Student: What surface of the target, phosphoribosylglycinamide formyltransferase 1, does this antibody Fv cover? Here are the sequences.

Target: MRILSPEFIKKFKNRILNIHPSILPAFPGLDAQRQAIESGASHSGCTVHFVDEGVDTGPILVQETVKIKNDDTEETLSKRILAKEHKAYPEAVRLIAEKKISVVGRKVKILS

Starting design: VH: EVQLVQSGAEVKKPGASVKVSCKASGYTSTSYFMYWVRQAPGQGLEWIGEIYSYNGKTNFNEKFKSRATLTVDTSTSTAYLELSSLRSEDTAVYYCARSSRNRYWGQGTLVTVSS VL: DIQMTQSPSSLSASVGDRVTITCKASQNIVGFLAWFQQKPGKAPKGLIRSADILQSGVPSRFSGSGSGTDFTLTISSLQPEDFATYYCQQSLAPPKTFGQGTKVEIK

In silico complex, binder last:
């Protein structure tokens, strides 16, 4: 994945989406599923957020949670999270397309 | 069963540095989070930071970020906390702790900073 | 930073009493909450991880509950060995802060 420049991110503020396989702000960056398992966490999930200049720090639009099972591996957890990503990302895109998003500071408000 | 054994008590002067070791014994995985926590006399627990042994990534309480260094030597299963520019307020028991389905804690290392 | 507030700061109770300690997070931490027990002169010991999962070797009289911002540790029948200070800790976001502690004294 190509690293986006600060100038590009500023120009497209609140216009670039990313989906991350954790419940942000937990487990940002690479190897999120490994981190979740090795930390002993009971939950993980996925987060759709706007990209900002930090790593996985932009305003959050949609989150979906999954429970981590005692016998989970990185592979089995990733598969369970992926199923939630397939719901979360389209929902975030739909909300944006329907103009139901308002960004106030670092928080997203869903408009009815 | 994992056991964490820390280095012995230390007495330091203001301005010095201290390096506390935390060695794991027993069965351990190749990757883990090692947490560092301190407790001043009569006070509660204060989180200092953590290091992920898989890639060396650290997170710090901002209070300590400029003075604390966390490292791991995987060949000896030993984690280290180094704290520089010591002040009397740094007098505390320092703990390492390892996260898994059970939390494992070291026995603690008393660091006394006195003039 | 996420602040963790415990209530009460201290309590006195008799053997056999039901004891409840609460922990409130300044923002939603989902279930990223652990409980620890610390006896004088000793390192902390894990009791509960992930809000409600009892750690291995911990007596069944200990239980945890809650999600979001409000969490509870319960000791169903207090024993003499439960004299200690109890801490909650959030692990959602650095700094992974602790509550200020709750001292439990046996009458």
């Amino acid at each position: 994945m190509r690293i986006l420049s600060p100038e590009f991110i500023k120009k497209f503020k609140n216009r670039i989406l990313n989906i991350h396989p954790s419940i942000l702000p937990a487990f940002p960056g690479l190897d999120a599923q490994r981190q979740a398992i090795e930390s002993g966490a009971s939950h993980s999930g996925c987060t759709v957020h706007f990209v900002d200049e930090g790593v996985d720090t932009g305003p959050i639009l949609v989150q979906e949670t999954v429970k981590i099972k005692n016998d989970d591996t990185e592979e089995t957890l990733s598969k369970r999270i992926l199923a939630k990503e397939h719901k979360a990302y389209p929902e975030a895109v739909r909300l944006i397309a329907e103009k139901k998003i308002s960004v106030v500071g670092r928080k997203v408000k869903i408009l009815s | 069963e994992v056991q964490l054994v820390q280095s012995g008590a230390e007495v330091k002067k203001p301005g010095a540095s201290v390096k506390v070791s935390c060695k794991a014994s027993g069965y351990t995985s190749t990757s883990y989070f090692m947490y560092w926590v301190r407790q001043a006399p009569g006070q509660g627990l204060e989180w200092i930071g953590e290091i992920y042994s898989y890639n060396g990534k650290t997170n710090f309480n901002e209070k300590f970020k400029s003075r604390a260094t966390l490292t791991v030597d995987t060949s000896t299963s030993t984690a280290y906390l180094e704290l520089s520019s010591l002040r009397s307020e740094d007098t505390a028991v320092y703990y390492c702790a390892r996260s898994s389905r059970n939390r494992y804690w070291g026995q603690g290392t008393l660091v006394t900073v006195s003039s | 930073d996420i602040q963790m507030t415990q209530s009460p700061s201290s309590l006195s109770a008799s053997v056999g009493d039901r004891v409840t300690i609460t922990c409130k997070a300044s923002q939603n931490i989902v279930g990223f909450l652990a409980w620890f027990q610390q006896k004088p002169g000793k390192a902390p010991k894990g009791l509960i991880r992930s809000a409600d999962i009892l750690q291995s070797g911990v007596p069944s009289r200990f239980s945890g509950s809650g999600s979001g911002t409000d969490f509870t540790l319960t000791i169903s029948s207090l024993q003499p060995e439960d004299f200690a200070t109890y801490y909650c800790q959030q692990s959602l976001a650095p700094p992974k802060t602790f509550g200020q502690g709750t001292k439990v004294e046996i009458k």

Tutor: It covers a polar helix face and the loops around it. The heavy chain meets the target's helix at Arg34, Gln35, Glu38 and Ser39, and reaches its Asn70 loop. The light chain lies over a nonpolar target loop containing Ile23, Pro25, Ala26 and Phe27, and also meets target Gly40 and Ser42. Numbering is sequential along each chain. All structures and binding effects here are computed, not measured.

Student: What does light-chain L92V do as a first step?

Tutor: Light-chain Leu92, in CDR-L3, rests against target Pro25 and shares a backbone hydrogen bond with target Ala26. Valine ranks worse than the starting design. It touches both residues, but the backbone bond disappears, as does a bond from heavy-chain Ser31 to target Glu38. The shorter side chain may seat the loop differently.

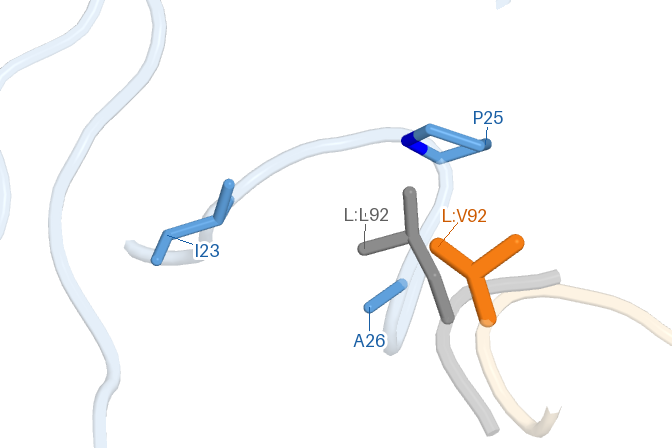
Light-chain L92V beside Ile23, Pro25 and Ala26, with the old side chain gray, the new one orange and target residues blue. Dashes in these pictures mark polar contacts in a single prediction; a bond that most other predictions lack is treated as absent in the text.

Student: And heavy-chain S31P?

Tutor: This CDR-H1 serine hydrogen-bonds to target Glu38. With proline, predicted affinity is lower. The ring leans on Glu38, and light-chain Val30 gains contact with target His43. Proline cannot donate a hydrogen bond and restricts the backbone, either of which could be the cost.

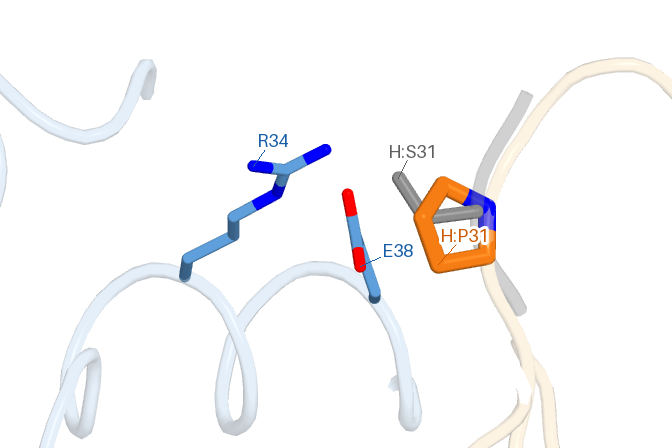
Heavy-chain S31P with target Arg34 and Glu38.

Student: What about light-chain F32V?

Tutor: The phenylalanine, in CDR-L1, lies against target Ala26 and Phe27. Valine scores far below the starting design. No reliable binding arrangement emerges, so its contacts are unknown. A small branched side chain probably cannot cover this nonpolar patch as a broad ring does.

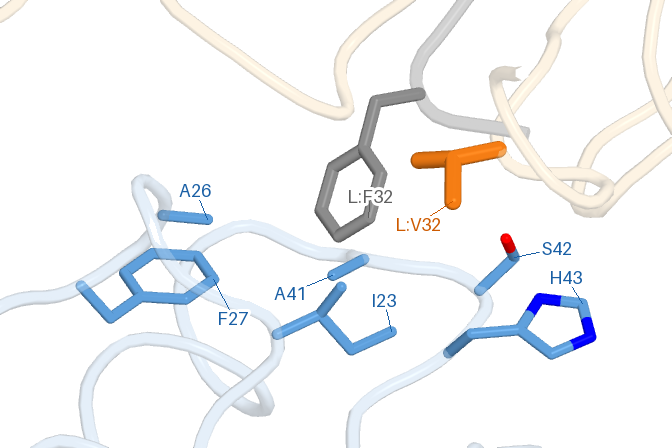
Light-chain F32V with target residues including Ile23, Ala26 and Phe27.

Student: How does heavy-chain Y35K fare?

Tutor: This CDR-H1 tyrosine has no consistent contact with the target. Lysine ranks about the same, so tyrosine stays. The lysine makes no lasting contact either, while light-chain Ser50 trades a hydrogen bond to target Ser42 for one to the backbone of target Gly40. The position seems peripheral.

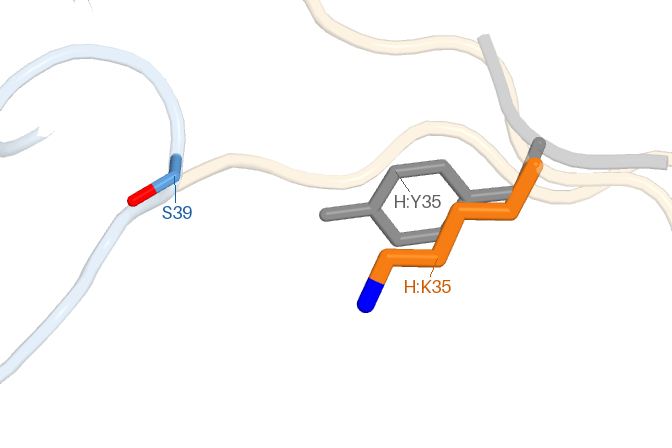
Heavy-chain Y35K with target Ser39.

Student: What happens with heavy-chain S100K?

Tutor: The serine, in CDR-H3, only grazes target Glu38, Ser39 and Gly40. Predicted affinity is essentially unchanged, and the substitution is not kept. Lysine brushes the same residues without forming a salt bridge to Glu38, so its charge apparently goes unused.

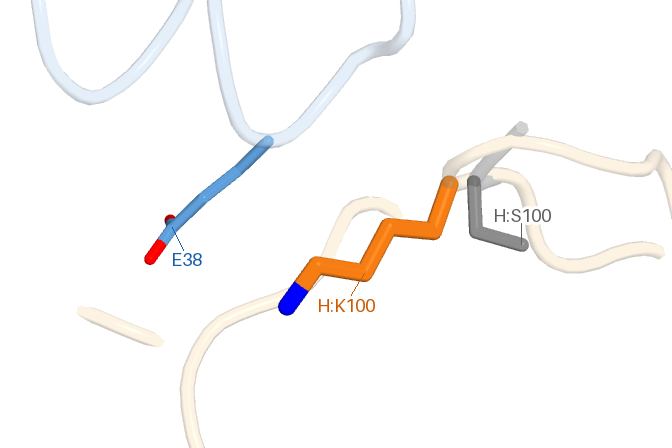
Heavy-chain S100K beside target Glu38.

Student: And light-chain L92I?

Tutor: Leucine again starts with its contact on target Pro25 and its backbone bond to target Ala26. Isoleucine scores level with it, so leucine remains. The new residue preserves both interactions and also presses against Ala26. Since isoleucine branches like valine, valine's problem is more likely size than branching.

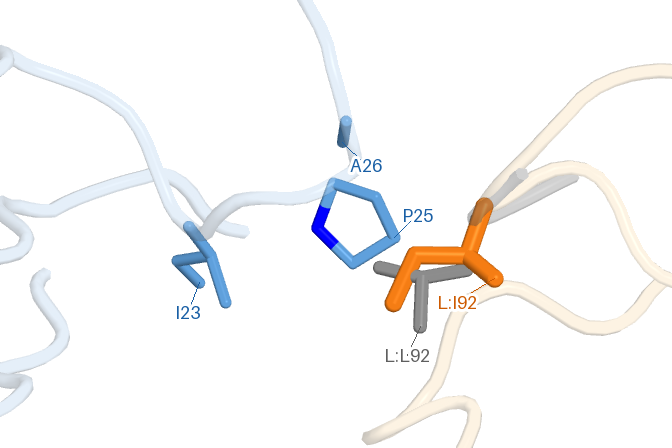
Light-chain L92I with target Ile23, Pro25 and Ala26.

Student: What about its neighbour, with light-chain A93L?

Tutor: This CDR-L3 alanine touches target Pro25. Leucine is predicted to destabilize the complex. It still meets Pro25, but light-chain Phe32 loses target Ala26 and Phe27, and light-chain Arg49 loses its bond to target Gly40. New hydrogen bonds to target Ser42 and Asp72 and a contact with target His43 do not compensate. The extra bulk probably shifts the light chain off the nonpolar loop.

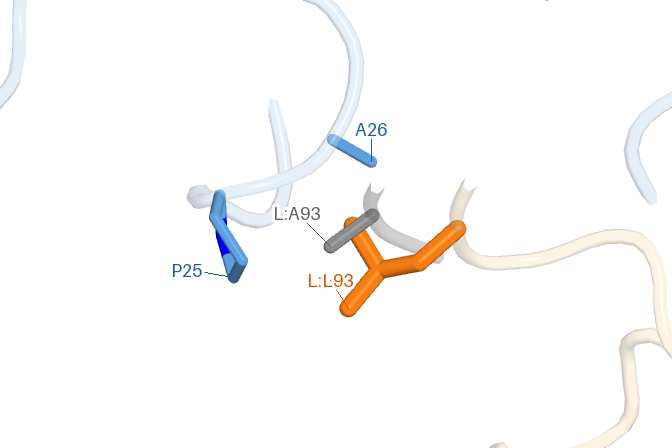
Light-chain A93L beside target Pro25 and Ala26.

Student: How does light-chain L92K compare?

Tutor: It replaces the leucine that meets target Pro25 and Ala26. The design ranks far worse than the start, which is still the best design so far. The prediction settles on no trustworthy pose. A plausible reason is the cost of taking a charged group out of water and placing it against a nonpolar loop.

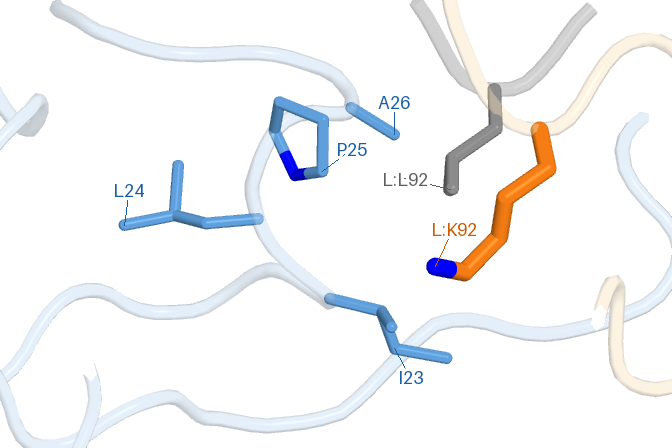
Light-chain L92K with target Ile23, Leu24, Pro25 and Ala26.

Student: What does light-chain V30F do?

Tutor: This CDR-L1 valine sits against target Ile23. Phenylalanine scores above it and is carried forward. The ring has the same partner and may cover it more fully, though the contacts alone do not explain the gain. Heavy-chain Ser31 loses its bond to target Glu38, which suggests that bond is dispensable.

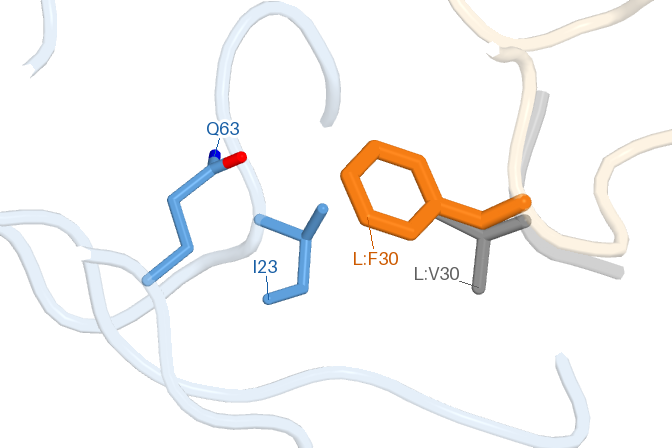
Light-chain V30F with target Ile23 and Gln63.

Student: On that background, what about heavy-chain Y52H?

Tutor: Here the CDR-H2 tyrosine lies on target Gln35 and hydrogen-bonds to target Glu38. Predicted affinity is far lower with histidine. The antibody cannot be placed with confidence, so any explanation is tentative, but the smaller, more polar ring may suit this helix face poorly.

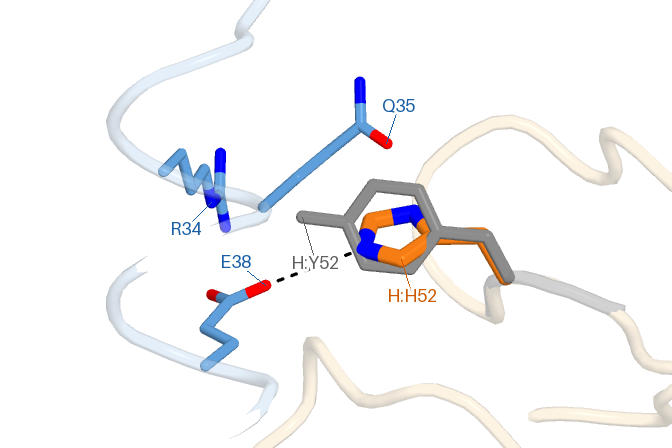
Heavy-chain Y52H with target Arg34, Gln35 and Glu38.

Student: And heavy-chain S100G?

Tutor: The serine still only skims target Glu38, Ser39 and Gly40. Glycine is predicted to stabilize the complex, and joins light-chain V30F in the best design so far. Its own contact stays faint, but heavy-chain Ser99 now nestles against target Ser39, and heavy-chain Ser31 regains its bond to Glu38. Since lysine changes little here, glycine's backbone freedom is a likelier cause than its small size.

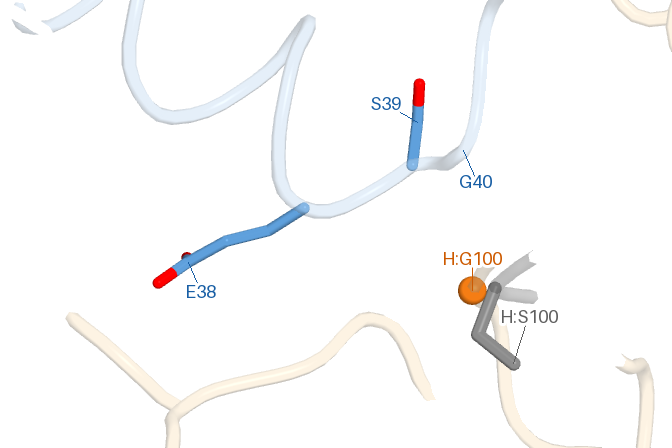
Heavy-chain S100G with target Glu38, Ser39 and Gly40.

Student: The next step is heavy-chain R101H. How does it fare?

Tutor: This CDR-H3 arginine lies along target Asn70 and hydrogen-bonds to its backbone. Histidine ranks about equal to the best design so far and is not adopted. It lacks the bond but touches target Gly40 as well as Asn70. The bond may be worth little, or the added contact may offset its loss.

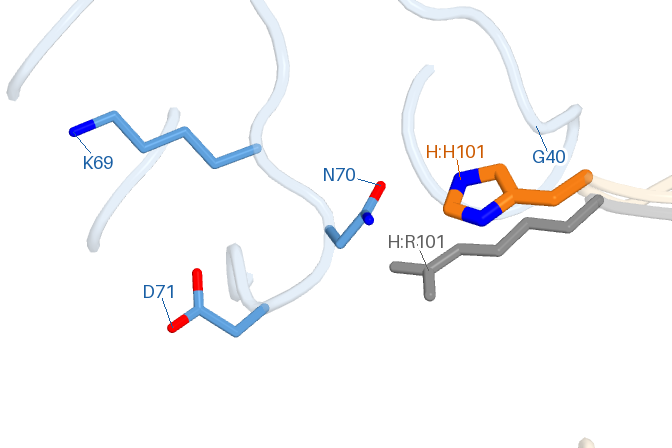
Heavy-chain R101H with target Gly40, Lys69, Asn70 and Asp71.

Student: What happens with light-chain L92N?

Tutor: The leucine still contacts target Pro25 and bonds through its backbone to target Ala26. Asparagine scores below it. Both interactions survive, and heavy-chain Ser31 adds a bond to target Arg34, so the contacts do not account for the drop. Taken with valine, isoleucine and lysine, it suggests a need for a nonpolar side chain of leucine's size.

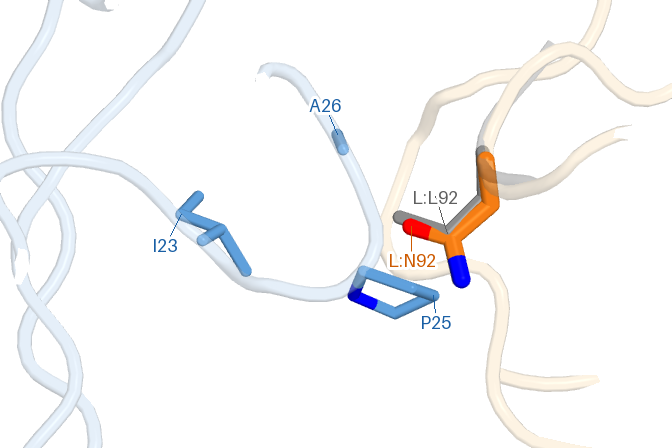
Light-chain L92N beside target Ile23, Pro25 and Ala26.

Student: What about light-chain G31T?

Tutor: This CDR-L1 glycine makes no persistent contact with the target. Threonine ranks better and is kept alongside light-chain V30F and heavy-chain S100G. It forms hydrogen bonds with target Ser42 and His43. Its hydroxyl can both donate and accept, which probably suits this polar edge beside the nonpolar loop.

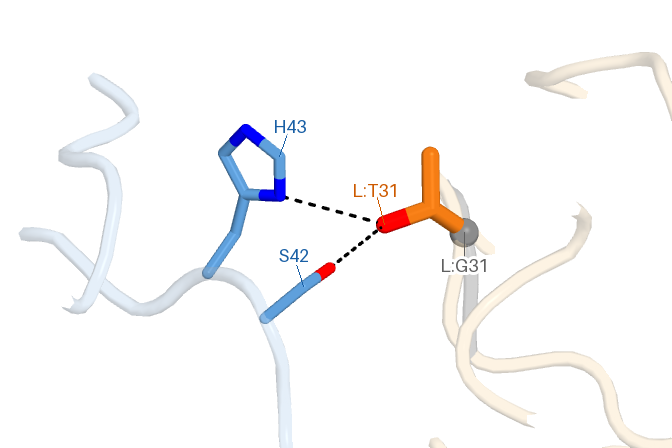
Light-chain G31T with target Ser42 and His43.

Student: And heavy-chain Y52A?

Tutor: The tyrosine now spans target Arg34 and Gln35 and bonds to target Glu38. Alanine ranks worse than the best design so far. It holds no regular contact, and heavy-chain Tyr54 loses touch with target Asp31. A methyl group presumably cannot reach the helix. Histidine's larger penalty, though on an earlier background, hints at a mismatch beyond lost contacts.

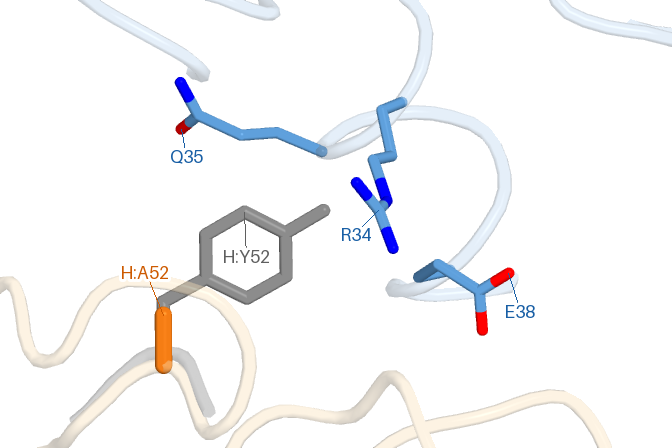
Heavy-chain Y52A beside target Arg34, Gln35 and Glu38.

Student: What does heavy-chain F33P do?

Tutor: This CDR-H1 phenylalanine covers target Gln35 and Ser39. The substitution is predicted to destabilize the complex. Proline touches target Glu38 instead, and heavy-chain Tyr52 loses both its contact with target Arg34 and its bond to Glu38, although heavy-chain Arg103 gains a bond to the Ser39 backbone. Losing the aromatic ring or stiffening the loop may disturb the fit along the helix.

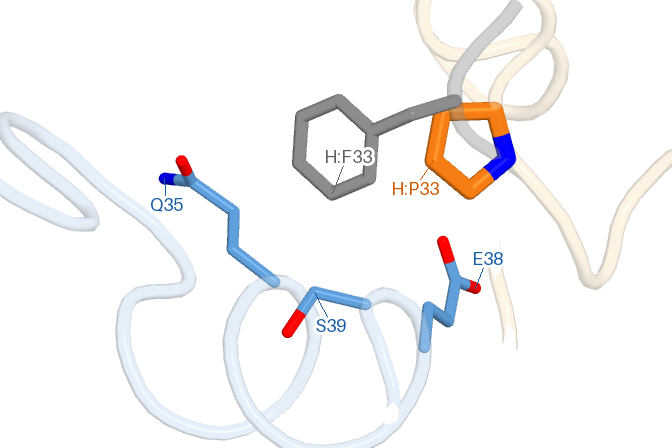
Heavy-chain F33P with target Gln35, Glu38 and Ser39.

Student: How about heavy-chain R101S?

Tutor: The arginine still touches target Asn70 and bonds to its backbone. Predicted affinity hardly moves with serine, so arginine stays. Serine merely brushes target Gly40, while heavy-chain Ser31 gains a bond to target Arg34. With histidine also tolerated, the Asn70 contact appears to contribute little.

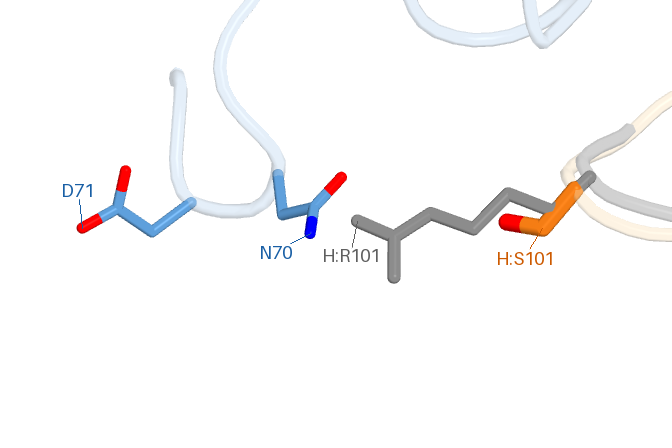
Heavy-chain R101S with target Asn70 and Asp71.

Student: Which design is best overall?

Tutor: The one combining light-chain V30F, heavy-chain S100G and light-chain G31T. It ranks far better than the start, and its interface is predicted with confidence. In this complex, light-chain Phe30 touches target Thr65 as well as Ile23, heavy-chain Gly100 shares a backbone hydrogen bond with target Ser39, and light-chain Thr31 bonds to target Ser42 and His43.

Final design: VH: EVQLVQSGAEVKKPGASVKVSCKASGYTSTSYFMYWVRQAPGQGLEWIGEIYSYNGKTNFNEKFKSRATLTVDTSTSTAYLELSSLRSEDTAVYYCARSGRNRYWGQGTLVTVSS VL: DIQMTQSPSSLSASVGDRVTITCKASQNIFTFLAWFQQKPGKAPKGLIRSADILQSGVPSRFSGSGSGTDFTLTISSLQPEDFATYYCQQSLAPPKTFGQGTKVEIK

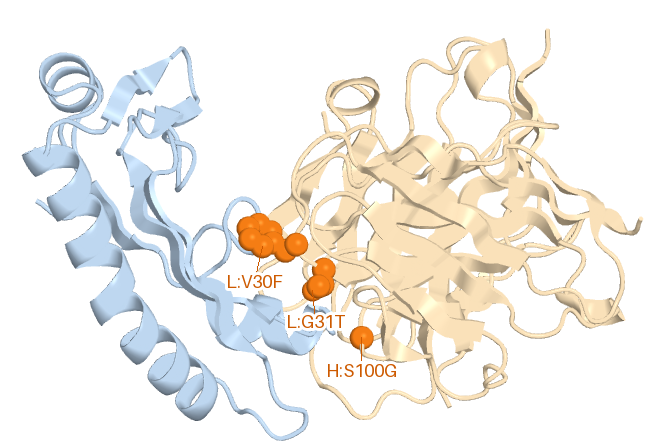
The whole final complex, with the target pale blue, the binder pale orange and the side chains that differ from the start as orange spheres.

Student: So what does this target want from a binder?

Tutor: Over the target loop from Ile23 to Phe27, the predictions favor well-fitted nonpolar side chains: phenylalanines at light-chain 30 and 32, leucine or isoleucine at light-chain 92, and a small alanine at light-chain 93. Beside that patch, they favor threonine at light-chain 31 for hydrogen bonding. Along the helix, they favor the aromatic rings of heavy-chain Phe33 and Tyr52, with glycine at heavy-chain 100. Heavy-chain 35 and 101 tolerate the substitutions tried.

The predictions argue against shrinking the rings at light-chain 32 or heavy-chain 52, putting a shorter, polar or charged side chain at light-chain 92, adding bulk at light-chain 93, and placing proline at heavy-chain 31 or 33.